# A nanobody against a DUF86 domain-containing protein

This site, on a DUF86 domain-containing protein from the PVC group, mixes two kinds of chemistry. Its helices expose valine, tyrosine and methionine among charged side chains, so a binder must cover a greasy surface while finding partners for the polar groups it takes out of water.

Target sequence: MSERSSAVLIEDMREALQKIFVYTEGLSEKDFLSNEMVIDAVLRNFEVLGEAASKLPDGLKSEHNAIEWHKLIGIRNRPIHGYFGVSSAIVWQTISNDLPIVREQLEHLA

Starting nanobody (VHH): QVQLVESGGGLVQAGGSLRLSCTASGYTGAFKIMAWYRQAPGKERELVAAITIKGFADYADSVKGRFTISRDNTKNTVSLQMDSLKPEDTAVYYCNAFALDRETRTATGFWGQGTQVTVSS

All structures and effects on binding here are computed predictions, not laboratory measurements. Residues are numbered sequentially along each chain, without an antibody scheme. Each candidate is built on and compared with the baseline, the best design so far.

## CDR contacts around the target's Tyr23 and Met37

Glutamine in place of Ile33, asparagine in place of Phe56 and phenylalanine in place of Asn96 are together predicted to diminish binding sharply. In the baseline, Ile33 in CDR1 rests on target Tyr23 and Met37, Phe56 in CDR2 covers target Gln18 and Val22, and Asn96 in CDR3 meets that same methionine. The candidate has no reliable pose. Lost nonpolar contact or crowding could be responsible, but the edits cannot be separated.

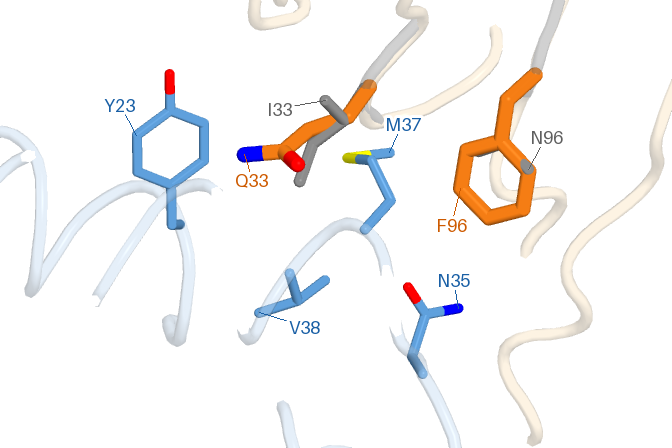
Glutamine in place of Ile33 and phenylalanine in place of Asn96, overlaid on the baseline pose, with old side chains gray, new ones orange and target Tyr23 and Met37 blue. Throughout, dashed lines are the polar contacts of just the one model drawn; the text counts only contacts that most of the models share.

With arginine in place of Lys32, leucine in place of Ile33 and serine in place of Phe56, the nanobody greatly underperforms in silico. Lys32 in CDR1 normally hydrogen-bonds to the backbone of target Val22 and Glu25. Reshaping it and its neighbor while removing an aromatic ring may disturb too much, though no trustworthy complex is available to check.

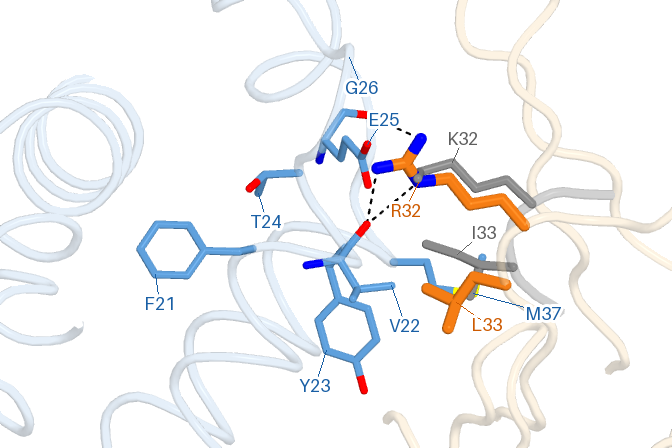
Arginine in place of Lys32 and leucine in place of Ile33, near target Val22, Tyr23, Glu25 and Met37.

Leucine in place of Phe98 is predicted to boost binding. The CDR3 phenylalanine lies against target Leu27, Asn35 and Val38, whereas leucine only grazes target Asn35, Met37 and Val38. Binder Leu100 also loses contact with target Leu27. Reduced contact does not explain the gain, although a smaller side chain may seat more easily. This candidate becomes the baseline.

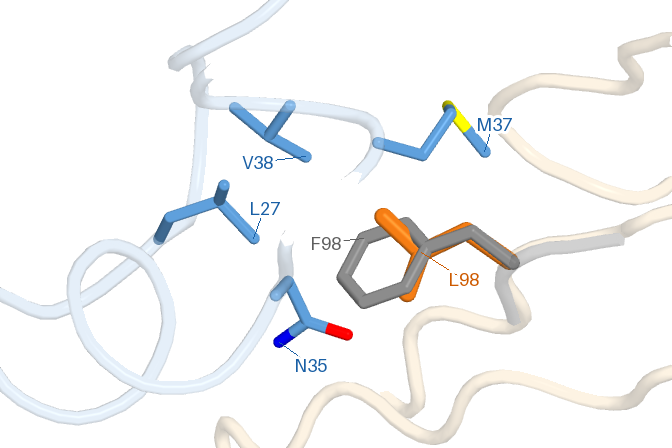
Leucine in place of Phe98, near target Leu27, Asn35, Met37 and Val38.

Tryptophan in place of Phe56, glycine in place of Asp58 and asparagine in place of Leu98 give a candidate that underperforms severely in silico. Asp58 in CDR2 forms a salt bridge with target Lys19 and hydrogen bonds with target Tyr23 and Asn45. Glycine cannot supply these, a plausible cost, but the new pose is uncertain and the other edits may contribute.

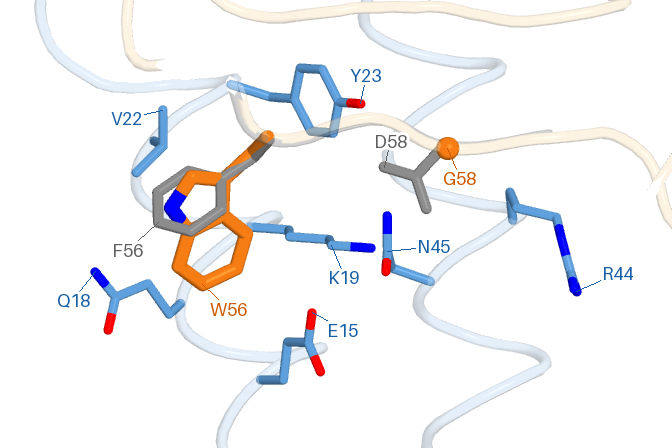
Tryptophan in place of Phe56 and glycine in place of Asp58, overlaid on the baseline pose near target Lys19, Tyr23 and Asn45.

Serine in place of Thr52, tyrosine in place of Phe56 and arginine in place of Leu100 leave predicted binding about the same. Ser52 keeps contact with target Tyr23 but releases target Val22, which binder Lys54 now reaches. Tyr56 covers target Gln18, Lys19 and Val22 as phenylalanine does, and Arg100 adds a hydrogen bond to the backbone of target Gly26. These edits are not kept.

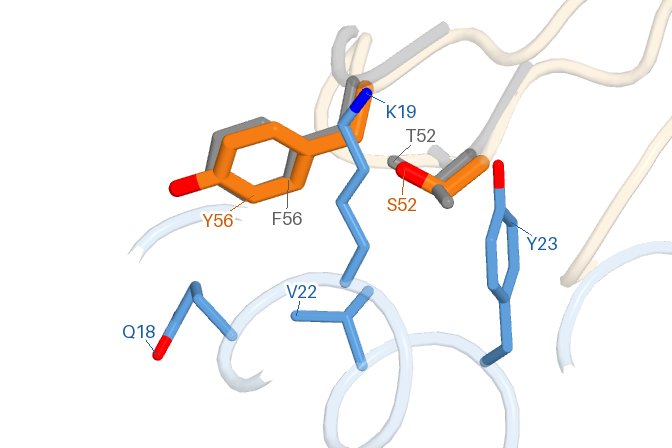
Tyrosine in place of Phe56 and serine in place of Thr52, near target Gln18, Lys19, Val22 and Tyr23.

Aspartate in place of Gly109 is predicted to diminish binding greatly. This CDR3 glycine just brushes target Asn35, and the edited nanobody cannot be placed with confidence. There may be little room for a side chain, especially an acidic one near target Glu36.

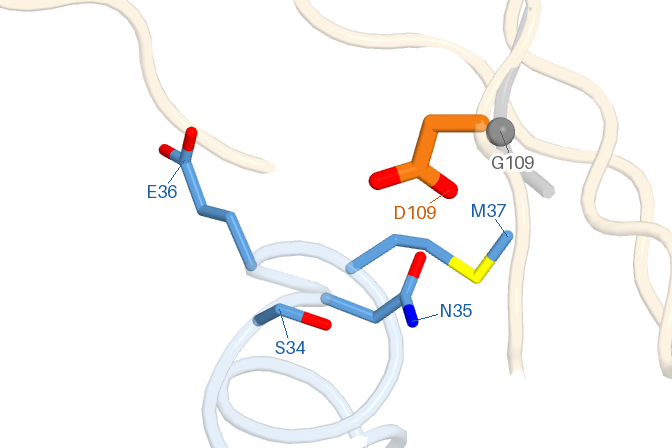
Aspartate in place of Gly109, overlaid on the baseline pose near target Asn35 and Glu36.

Leucine in place of Ile33, now alone, underperforms in silico. Both isomers contact target Tyr23 and Met37. In the framework, Tyr37 gains contact with target Glu36, and Lys64 is no longer near the like charge of target Arg44. Nothing here explains the loss, so isoleucine's shape may simply fit better.

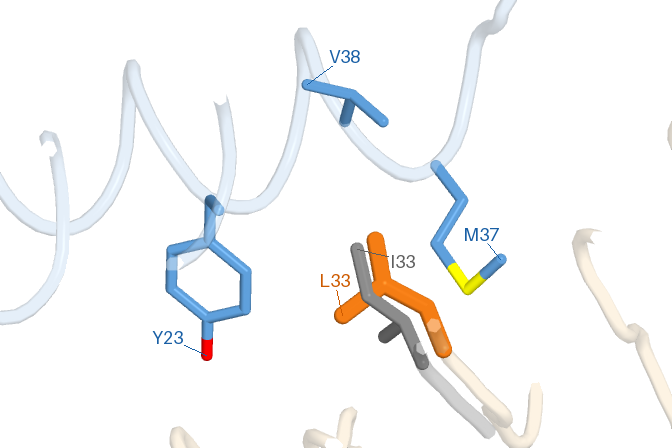
Leucine in place of Ile33, near target Tyr23, Met37 and Val38.

Proline in place of Ala30 makes no appreciable difference to predicted binding. Neither residue holds a steady contact with the target from this CDR1 position, which fits the neutral result. Alanine stays.

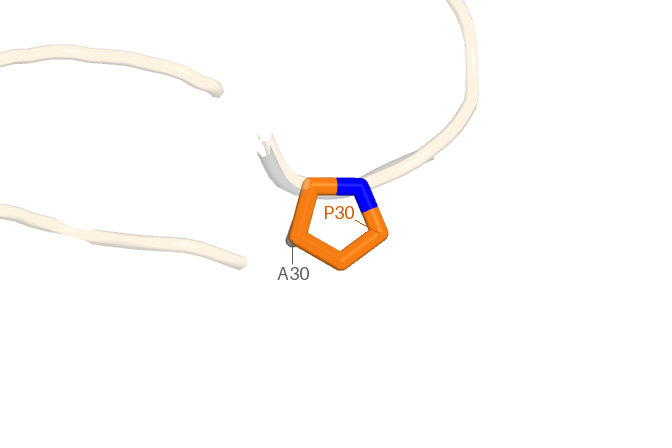
Proline in place of Ala30, with no target residue close enough to draw.

Alanine in place of Thr52 roughly matches the baseline in silico. Like serine, it gives up target Val22 and still touches target Tyr23, suggesting that threonine's hydroxyl and extra reach are dispensable. The baseline is unchanged.

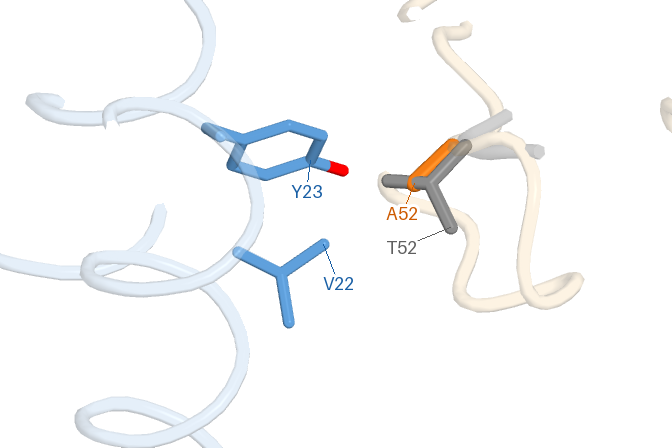
Alanine in place of Thr52, near target Val22 and Tyr23.

## CDR3 and the target surface from Gly26 to Val38

Proline in place of Leu100 underperforms by a wide margin in silico. Leucine leans on Gly26 in a target loop, while the proline candidate finds no dependable pose. Proline restricts the backbone and removes its amide hydrogen, which may distort CDR3.

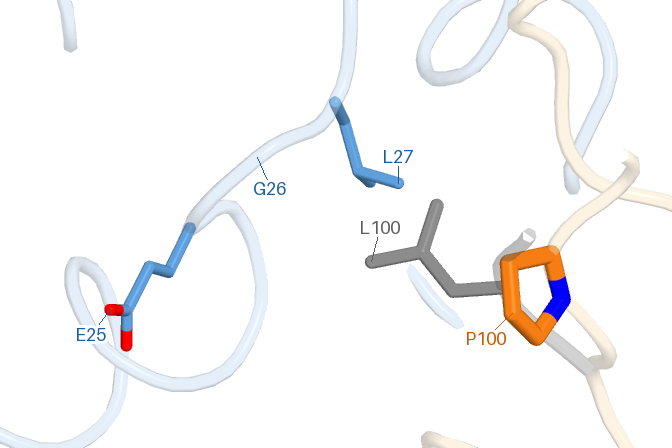
Proline in place of Leu100, near target Glu25, Gly26 and Leu27.

Valine in place of Leu98 is predicted to diminish binding steeply. Leucine's light contacts with target Asn35, Met37 and Val38 give way to an uncertain complex. Valine is shorter and branches next to the backbone, and either difference could matter.

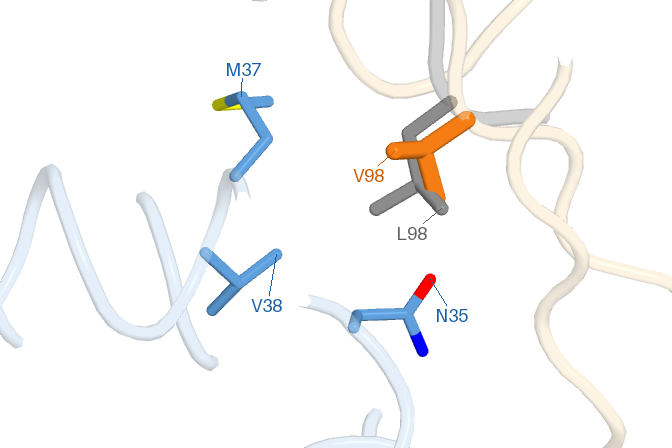
Valine in place of Leu98, near target Asn35, Met37 and Val38.

A candidate with serine in place of Asp58, tryptophan in place of Leu98 and glutamate in place of Arg102 heavily underperforms in silico. Serine cannot form the salt bridge to target Lys19, tryptophan adds bulk near target Asn35, and glutamate reverses a CDR3 charge that has no steady target partner. No credible pose emerges, and no single edit can be blamed.

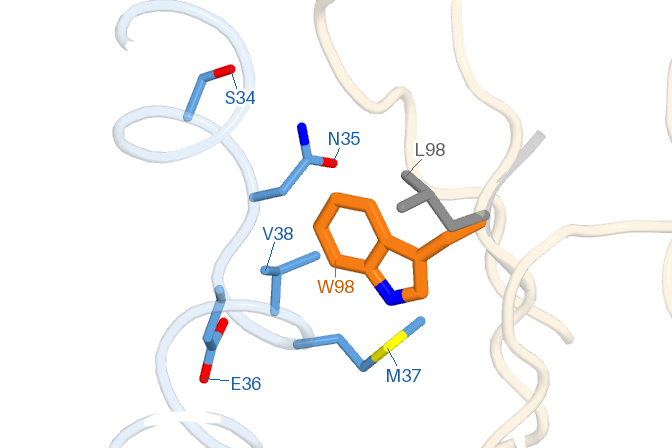
Tryptophan in place of Leu98, overlaid on the baseline pose near target Asn35, Met37 and Val38.

Combining alanine in place of Thr52, histidine in place of Phe56 and leucine in place of Asn96 is predicted to diminish binding drastically. The new contacts are unresolved. Since Ala52 alone is neutral, suspicion falls on the more polar ring over target Val22, the loss of the amide beside target Met37, or both.

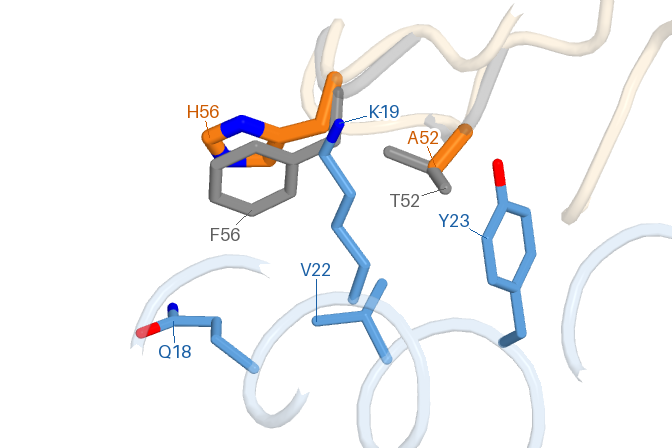
Histidine in place of Phe56 and alanine in place of Thr52, overlaid on the baseline pose near target Gln18, Val22 and Tyr23.

Isoleucine in place of Leu98 greatly underperforms in silico. Although it matches leucine in size, it yields no reliable arrangement against target Asn35, Met37 and Val38. Isoleucine and valine both branch at the beta carbon, unlike leucine and phenylalanine, so branching near the backbone is a likely problem.

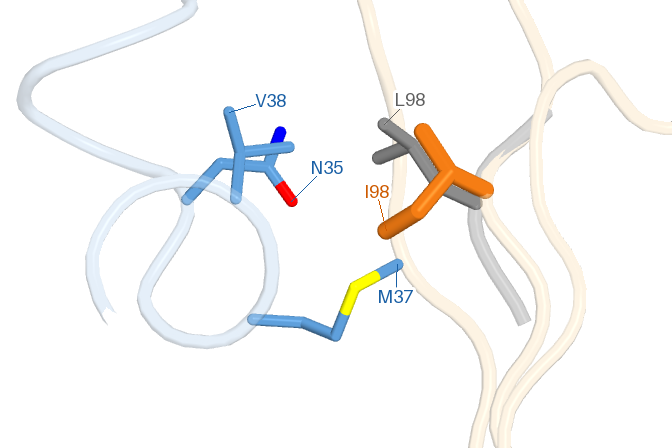
Isoleucine in place of Leu98, near target Asn35, Met37 and Val38.

Glutamate in place of Asn96 is predicted to diminish binding strongly. Both residues sit against target Met37, so the contact itself survives. The cost may come from partly burying a negative charge beside a nonpolar side chain.

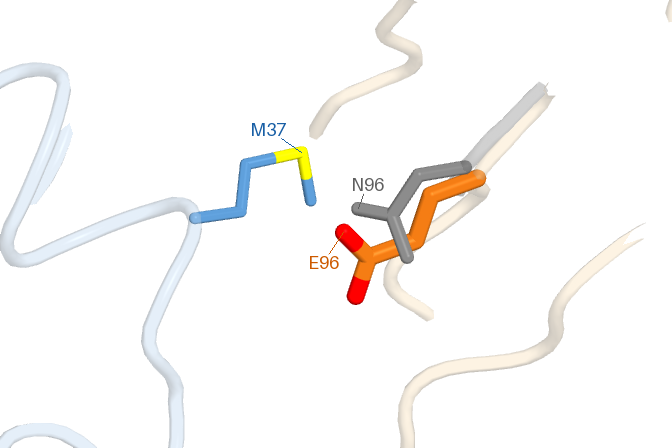
Glutamate in place of Asn96, near target Met37.

With threonine in place of Leu100, the nanobody underperforms in silico. Contact with target Gly26 is exchanged for a glancing touch on target Leu27. The shorter, polar side chain probably covers this loop less well.

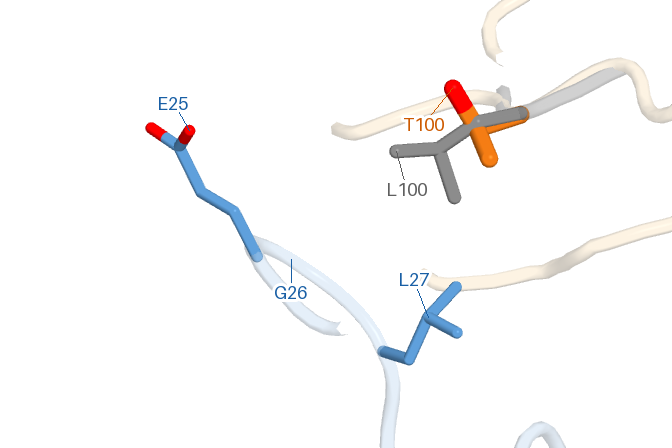
Threonine in place of Leu100, near target Glu25, Gly26 and Leu27.

## The CDR2 and CDR3 flanks

Alanine in place of Thr52, tyrosine in place of Phe56 and threonine in place of Ala57 together outperform the baseline in silico. Ala52 retains only target Tyr23, Tyr56 still covers target Gln18, Lys19 and Val22, and Thr57 preserves a hydrogen bond from its backbone to target Lys19. These contacts do not account for the gain. Thr57 is the only edit not already seen in a neutral candidate and might steady the strand, but it is not tested alone. All three enter the baseline.

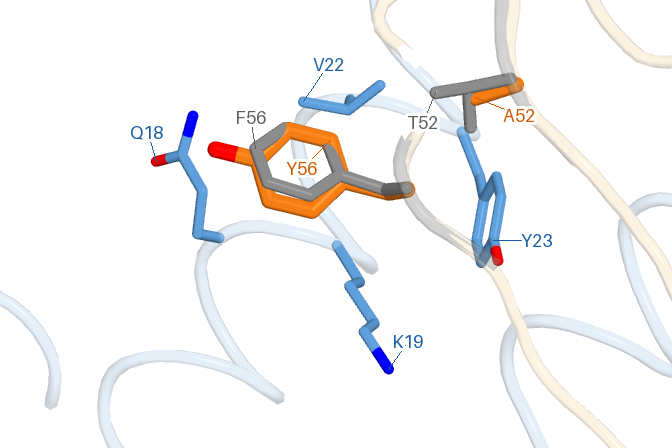
Tyrosine in place of Phe56 and alanine in place of Thr52, near target Gln18, Lys19, Val22 and Tyr23.

Isoleucine in place of Leu100, lysine in place of Arg105 and isoleucine in place of Thr106 leave predicted binding essentially level. Position 100 shifts from target Gly26 to Leu27, while positions 105 and 106 still skim target Asp31. The backbone of binder Gly109 gains a hydrogen bond to target Asn35, and binder Asp58 loses contact with target Arg44. The edits are not carried forward.

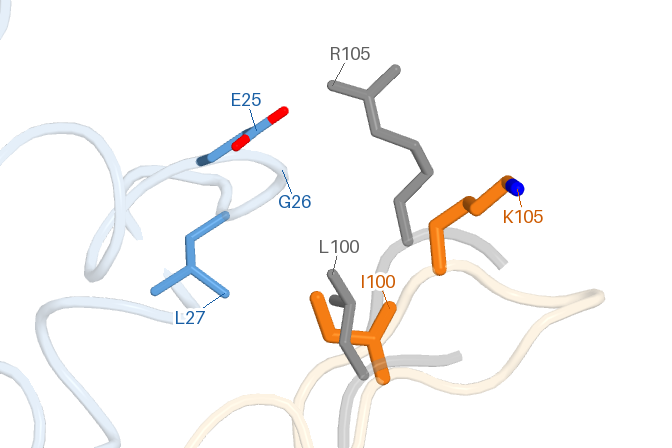
Isoleucine in place of Leu100 and lysine in place of Arg105, near target Glu25, Gly26 and Leu27.

## The whole interface

The best design carries Ala52, Tyr56, Thr57 and Leu98. It far outperforms the starting nanobody in silico, and its interface is predicted with confidence.

Final sequence: QVQLVESGGGLVQAGGSLRLSCTASGYTGAFKIMAWYRQAPGKERELVAAIAIKGYTDYADSVKGRFTISRDNTKNTVSLQMDSLKPEDTAVYYCNALALDRETRTATGFWGQGTQVTVSS

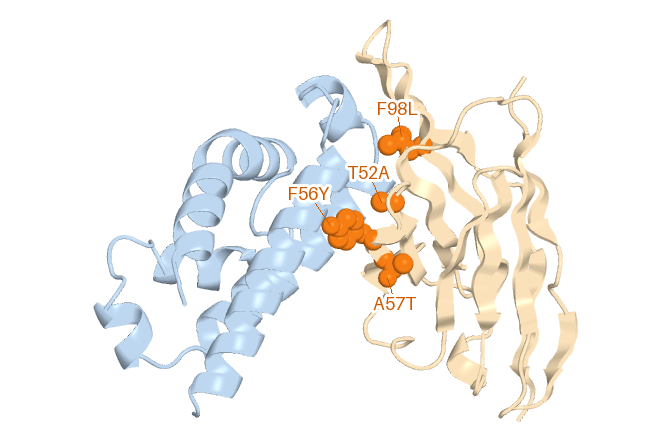
The final complex, with the target pale blue, the binder pale orange and side chains that differ from the start as orange spheres.

The predictions favor a closely fitted center, with binder Ile33, Ala35, Tyr37 and an uncharged Asn96 around target Met37. On the CDR2 side, phenylalanine or tyrosine at position 56 covers target Val22, a small residue suffices at 52, and the preferred combination is Ala52, Tyr56 and Thr57.

Polar partners surround this center. Binder Asp58 engages target Lys19, Tyr23 and Asn45, and binder Lys32 bonds to the target backbone. Framework Arg45 and Asp61 pair with target Glu36 and Arg44, respectively. None of these binder residues is edited alone, so their value is inferred mainly from the modelled contacts.

In CDR3, the predictions favor leucine at 98, glycine at 109 and a side chain with a sizeable aliphatic portion at 100. They argue against beta-branching at 98, proline or threonine at 100, acidic residues at 96 or 109 and, in CDR1, even the conservative choice of leucine at 33.